The target was steroid delta-isomerase: MPNPEKMIAAVHAYIAAFDAGDPDAVAALYAENATCEDPIGTPQHHGREAIRAFYTESMKTGAKLKLEGPIRVAGDYAVFPFSVNLHYEGSDKRIDVIDTFKFDDNDHVIEMKAYWGQINMHGF

The starting binder was a nanobody, numbered sequentially along its chain: QVQLVESGGGLVQAGGSLTLSCVASGRTSSIYTMGWFRQAPGKEREFVAAIMYGGSFTNYADSVKGRFTISRDDAKNTVYLQMNSLKPEETAVYYCAARKFYLFSKRDKGYDYWGQGTQVTVSS

Backbone model:
């Protein structure tokens, strides 16, 4: 079983990595063979290198994440609501997202899914 | 290395309908957003429509809302533009564009790959 306090720390580290514009810091949270599906229903990124590349692209927007409620921890999952805030194509934009992080026994994210749809996009 | 090939252009009477297709080939796993732009003679290339991977996120230029519908078949790496109630001022070369990023852009500079274009001529 992963450690709940390390799971919570990983969520804060994820948010802090966007503040720093640091895709390597995000990639380090993941297991080597992890998957990232963002948003849900799109092709998964398989493995730490593909995941790092995905976050490298997403961070080019200058997006900042803000935790919008308590982090839920249940079993090997952390689930949390947050907003993505960015200045994009001349104006401020926001996306409201819930992530699920599934952890392995080494406290690394093995599966990530991000839940957001068009109704969650504001200012676009 | 992604290639985009448009088809379905042609001559149509005002008030008529036309369906454009764009097939992506090559390293298509990196393509998330696809869209259509158009360029009339002597004018700048302008945004028409965009669709994110999975088909649930669409955006349209105000001038075509309610008349044009963008859709995609991700299994075939194909995007479609259904154009109804066509007007003579919509005579243009229509370009398919693709982007390695989830968020659509209304700016042509936001797209990584472009097709050669297909001519649409709407006669009075």
């Amino acid at each position: 079983m992963p450690n709940p306090e390390k799971m919570i720390a990983a969520v804060h580290a994820y948010i802090a990595a966007f503040d720093a514009g640091d895709p390597d810091a995000v990639a380090a949270l993941y297991a080597e063979n992890a998957t990232c599906e963002d948003p849900i229903g799109t092709p998964q990124h398989h493995g730490r290198e593909a995941i790092r590349a995905f976050y490298t692209e997403s961070m080019k927007t200058g997006a900042k994440l803000k935790l919008e409620g308590p982090i839920r921890v249940a079993g090997d999952y952390a689930v949390f609501p947050f907003s993505v805030n960015l200045h994009y194509e001349g104006s401020d934009k926001r996306i409201d997202v819930i992530d699920t992080f599934k952890f392995d026994d080494n406290d690394h994210v093995i599966e990530m899914k991000a839940y957001w749809g068009q109704i969650n996009m504001h200012g676009f | 290395q992604v290639q985009l090939v448009e088809s379905g252009g042609g001559l149509v009477q005002a008030g008529g309908s036309l369906t454009l297709s764009c097939v992506a080939s090559g390293r298509t796993s990196s393509i998330y957003t696809m869209g259509w732009f158009r360029q009339a003679p002597g004018k700048e290339r302008e945004f028409v429509a965009a669709i994110m991977y999975g088909g649930s996120f669409t955006n349209y230029a105000d001038s075509v809302k309610g008349r044009f519908t963008i859709s995609r078949d991700d299994a075939k790496n194909t995007v479609y533009l259904q154009m109804n109630s066509l007007k003579p001022e919509e005579t243009a070369v229509y370009y398919c564009a693709a982007r390695k990023f989830y968020l659509f852009s209304k700016r042509d500079k936001g797209y990584d790959y472009w097709g050669q274009g297909t001519q649409v001529t709407v006669s009075s």

All structures and changes in binding described here were computed, not measured.

The first mutant combined F57Y and L103M. Binder Phe57 had rested against target Trp116, Gly117, Gln118 and Met121, and binder Leu103 against target Tyr88 and Phe124. Predicted binding went down. The mutant could not be placed reliably on the target, so no contacts explained the loss.

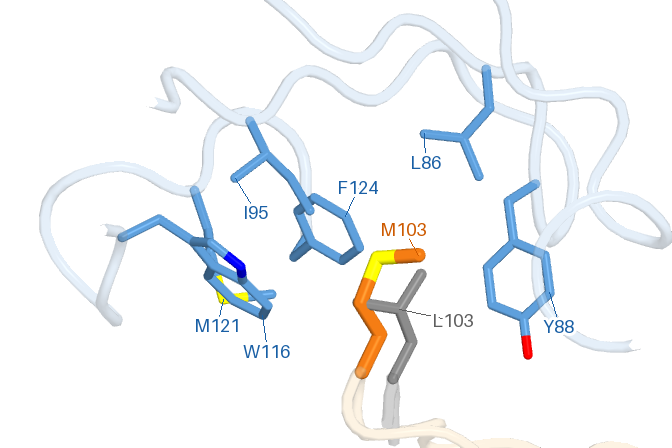
L103M is shown near target Tyr88 and Phe124, with the old side chain gray, the new one orange and target residues blue. These views use one predicted model apiece and draw its polar contacts as dashes; the text goes by what most predictions agree on, which may be fewer bonds.

Y102F and L103I altered binder Tyr102, which touched target Phe54, and the neighboring leucine. This variant lost predicted affinity. The phenylalanine added contacts with target Asp38, Pro39 and Trp116, but the isoleucine traded target Tyr88 for Ile95, and binder Thr58 lost its backbone hydrogen bond to target Gln118. These losses may have outweighed the extra packing.

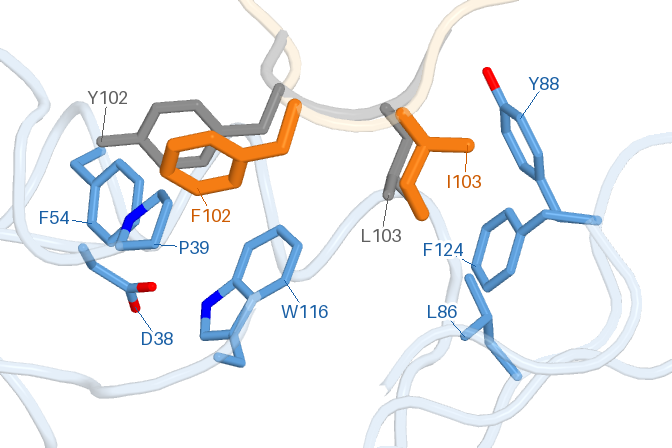
Y102F and L103I are shown with target Asp38, Phe54, Tyr88 and Phe124.

L103V and S105N shortened the same leucine and replaced a serine hydrogen-bonded to target Glu89. Modelling suggested that the pair hindered recognition. No dependable binding arrangement emerged, leaving the cause unresolved.

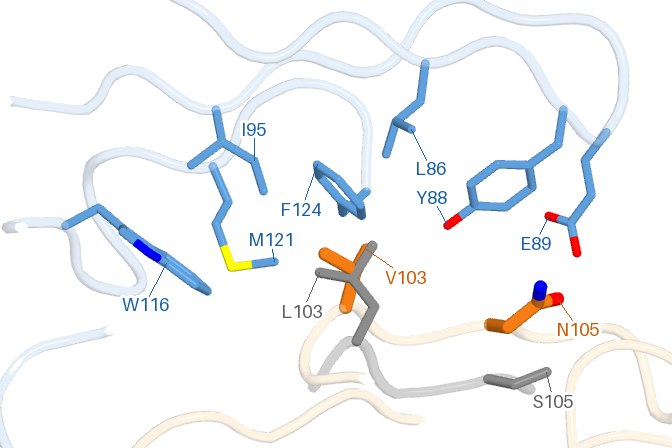
L103V and S105N are shown with target Tyr88, Glu89 and Phe124.

F101N and Y102Q put amides in place of two CDR3 rings, the first lying on target Glu57, Ser58 and Thr61, the second on target Phe54. Predicted binding rose, and this mutant replaced the starting design as the baseline. The asparagine hydrogen-bonded to the backbone of target Glu57, while the glutamine bonded to the side chain and backbone of target Asp38 and touched Phe54 and Trp116. Binder Lys100 gained a salt bridge to target Glu57, and binder Tyr32 a bond to the target's Asp38 backbone. Hydrogen-bond donors of modest size probably suited this acidic surface better than bulky rings.

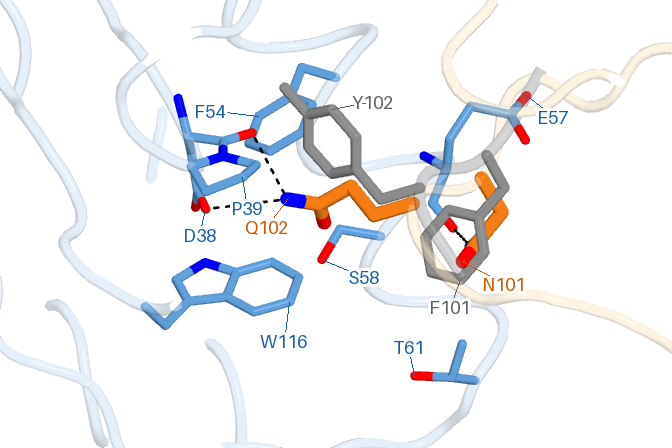
F101N and Y102Q are shown with target Asp38, Phe54, Glu57 and Trp116.

Y32G removed a CDR1 side chain that touched target Thr42, His45 and Phe54 and hydrogen-bonded to His45 and the Asp38 backbone. The variant roughly kept its predicted affinity, and the baseline stood. Glycine made no lasting contact, and the binder's Lys100 salt bridge and Gln102 bond to the target's Asp38 side chain disappeared. The contacts did not explain why this cost so little.

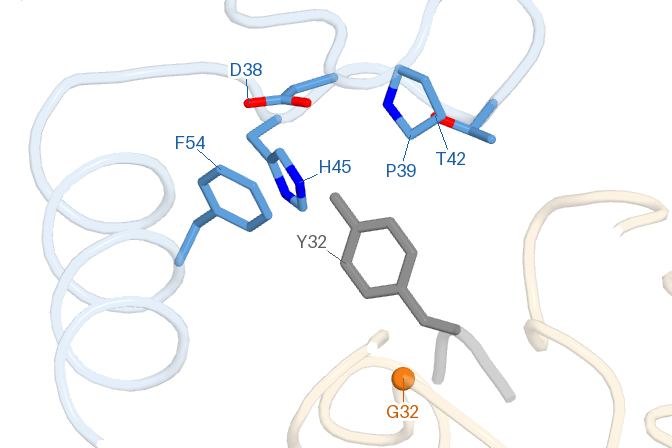
Y32G is shown with target Asp38, Thr42, His45 and Phe54.

Y32D replaced the same tyrosine with an acid. The model indicated poorer recognition. Aspartate also found no stable partner, and binder Met52, Gln102 and Leu103 lost interactions with target Pro39, Asp38 and Thr61, respectively. Since glycine was tolerated, negative charge near target Asp38 was a likelier cause than the missing ring.

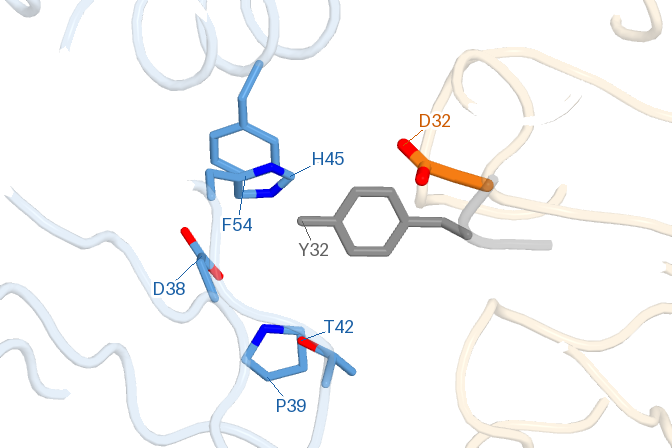
Y32D is shown with target Asp38, Pro39 and His45.

R99Y and L103M changed an arginine hydrogen-bonded to target Tyr88 and the leucine, now against target Thr61, Tyr88 and Phe124. Computed binding fell. The tyrosine preserved the bond and the methionine reached target Leu86, but binder Phe104 and Lys106 lost backbone bonds to target Tyr88 and Glu89. Binder Lys100 also approached target Lys60, so repulsion may have compounded those losses.

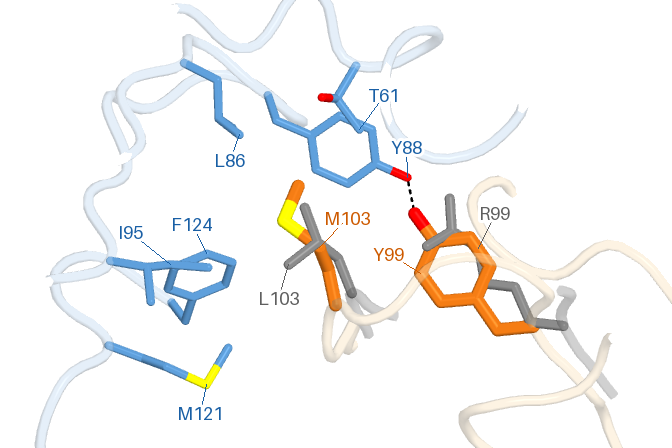
R99Y and L103M are shown with target Thr61, Leu86 and Tyr88.

S56D changed a serine that grazed target Gln118, while Q102Y replaced the glutamine bonded to target Asp38. The variant's predicted affinity declined. The aspartate remained peripheral, whereas the restored tyrosine touched only target Phe54. Loss of the glutamine's hydrogen bonds and its contact with target Trp116 was a plausible cause, although neither mutation was isolated.

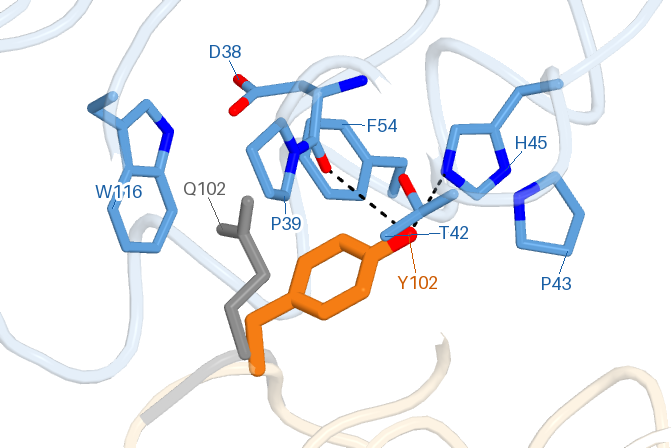
Q102Y is shown with target Asp38, Phe54 and Trp116.

Y53I and L103V replaced a CDR2 tyrosine lying on target Thr42 and Pro43 and the leucine beside target Thr61, Tyr88 and Phe124. Modelling suggested enhanced recognition, and both entered the baseline. The isoleucine only brushed target Thr42, while the valine kept the leucine's partners and added target Leu86, though binder Phe104 lost its backbone bond. Compact valine may have fitted this largely hydrophobic patch better, but it had accompanied a loss with S105N, and Y53I could have contributed here.

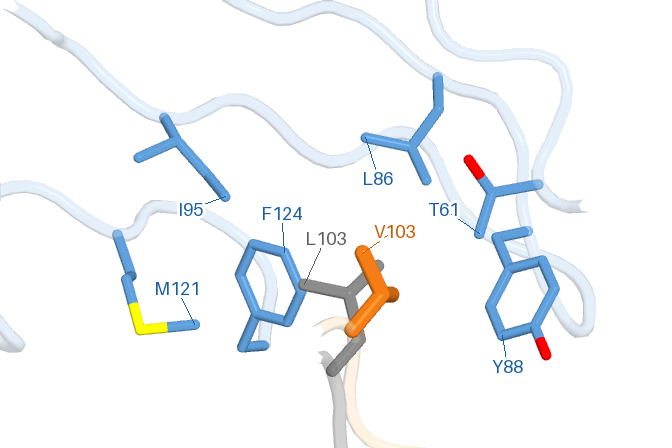
L103V is shown with target Thr61, Leu86, Tyr88 and Phe124.

Q102Y and V103L reverted that valine and the glutamine bonded to target Asp38. Predicted binding dropped sharply. The tyrosine lay against target Asp38, Phe54 and Trp116 without a hydrogen bond, and the leucine missed target Leu86 and Tyr88. Binder Asp112 also came near the like-charged target Glu57. Weakening adjacent polar and hydrophobic contacts together probably accounted for much of the drop.

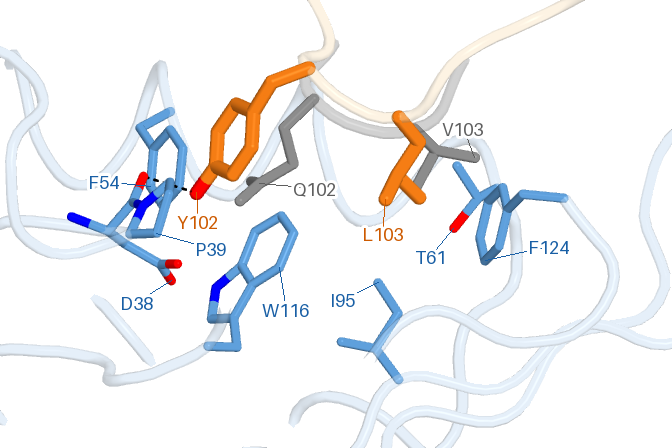
Q102Y and V103L are shown with target Asp38, Phe54, Thr61 and Phe124.

F57N and F104L removed two rings, the first spanning target Trp116, Gly117, Gln118 and Met121, the second touching Met121. This variant suffered a large loss of predicted affinity. The leucine still met target Met121, but the asparagine gave up target Trp116 and Met121 while bonding to the Gln118 backbone. That bond apparently could not replace broad aromatic packing.

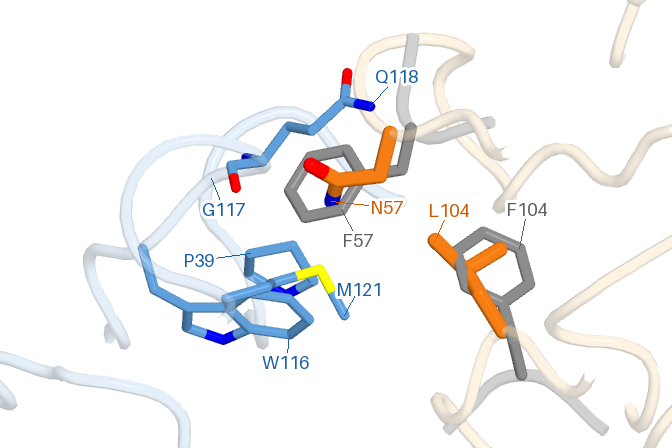
F57N and F104L are shown with target Trp116, Gln118 and Met121.

R99K shortened the arginine bonded to target Tyr88 while conserving its charge. The model pointed to weaker recognition. Lysine kept that bond, but binder Asn101 lost its own to the backbone of target Glu57. Arginine may therefore have helped to position the loop.

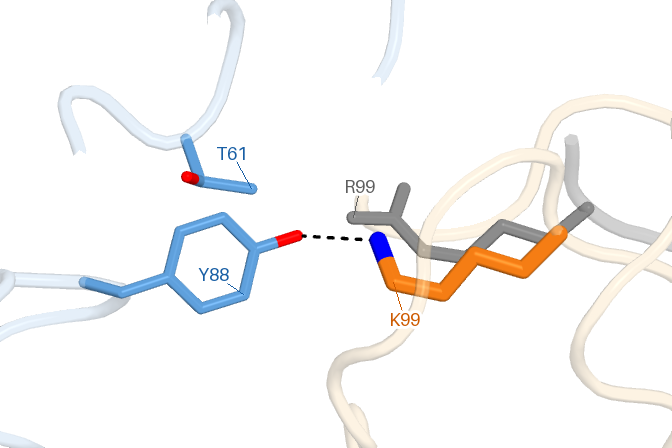
R99K is shown with target Thr61 and Tyr88.

M52Y and G54T enlarged a methionine touching target Pro39 and Trp116 and a glycine skirting target Gly41 and Thr42. Binding was predicted to decrease. The threonine settled against target Thr42, but the tyrosine lost target Pro39, and binder Gln102 left target Trp116. A rigid ring perhaps fitted this spot less well than flexible methionine.

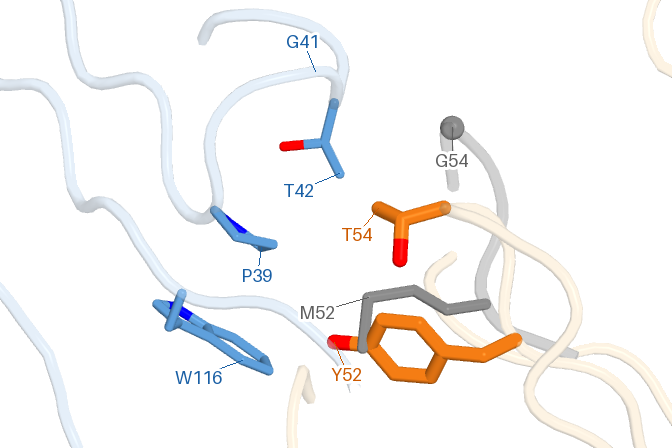
M52Y and G54T are shown with target Pro39, Thr42 and Trp116.

Y32L made an aliphatic residue of the tyrosine bonded to target Asp38 and His45. The variant retained about the same predicted affinity and was not carried forward. Leucine touched only target Phe54, again suggesting that the tyrosine's hydrogen bonds were dispensable.

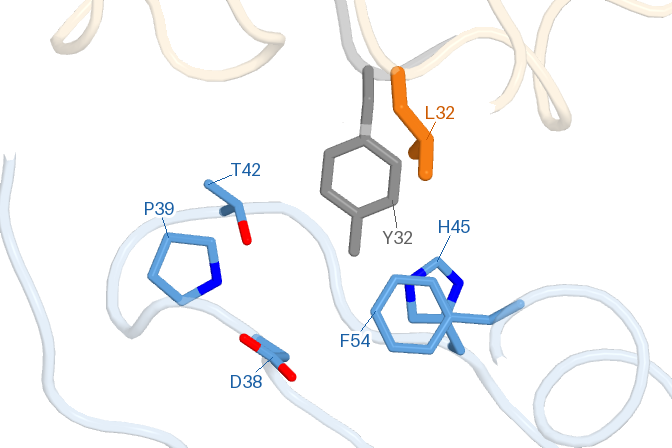
Y32L is shown with target Asp38, His45 and Phe54.

M52L and K100H replaced the methionine on target Pro39 and Trp116 and the lysine paired with target Glu57. Modelling suggested severely hindered recognition. The leucine scarcely reached target Pro39, and the histidine touched target Glu57 without a salt bridge. Leucine's shorter reach and histidine's largely neutral state could both have contributed.

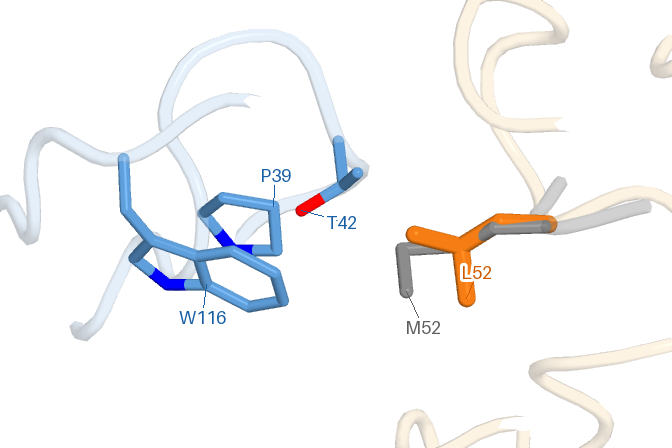
M52L is shown with target Pro39, Thr42 and Trp116.

G55V added a side chain at a CDR2 position with no persistent target contact. Predicted binding went up, and the mutation joined the baseline. The valine nestled against target Gly41 and Thr42. Covering this loop probably outweighed the loss of contact between binder Phe57 and target Met121, and the approach of binder Asp112 to target Glu57.

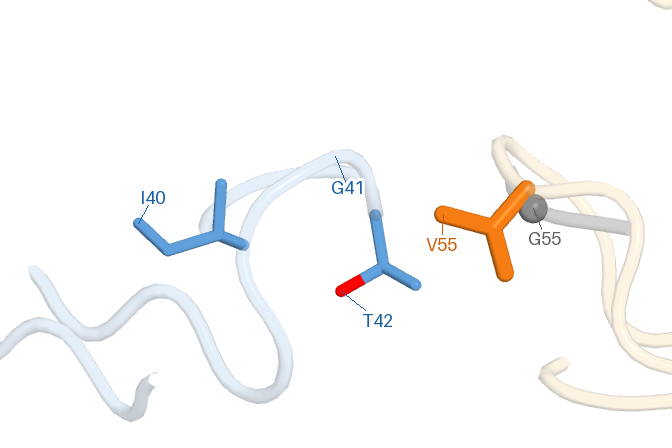
G55V is shown with target Ile40, Gly41 and Thr42.

The best design carried Y53I, G55V, F101N, Y102Q and L103V. Its interface was confidently modelled, and it was predicted to bind far better than the starting nanobody.

Its sequence was: QVQLVESGGGLVQAGGSLTLSCVASGRTSSIYTMGWFRQAPGKEREFVAAIMIGVSFTNYADSVKGRFTISRDDAKNTVYLQMNSLKPEETAVYYCAARKNQVFSKRDKGYDYWGQGTQVTVSS

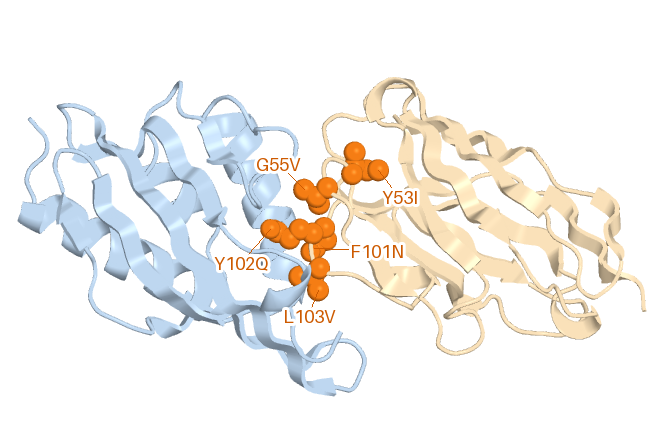
The final complex is shown with the target pale blue, the binder pale orange and side chains differing from the start as orange spheres.

Overall, the predictions favored a hydrophobic CDR2, with flexible Met52 on target Pro39, Val55 on target Gly41 and Thr42, and aromatic Phe57 across target Trp116 to Gln118. In CDR3 they favored Arg99 bonded to target Tyr88, positive Lys100 beside target Glu57, amides at 101 and 102 facing the target's Glu57 backbone and Asp38, and compact Val103 among target Leu86, Tyr88 and Phe124. Binder residues 105 to 107 supplied hydrogen bonds to target Glu89. Of these preferences, only Val55 and Arg99 rested on single mutations, the others being inferred from pairs. Binder position 32 tolerated glycine or leucine, but the predictions argued against aspartate there and lysine at 99 and, less directly, against rings at 102, replacing binder Met52 or Phe57, and removing the charge at 100.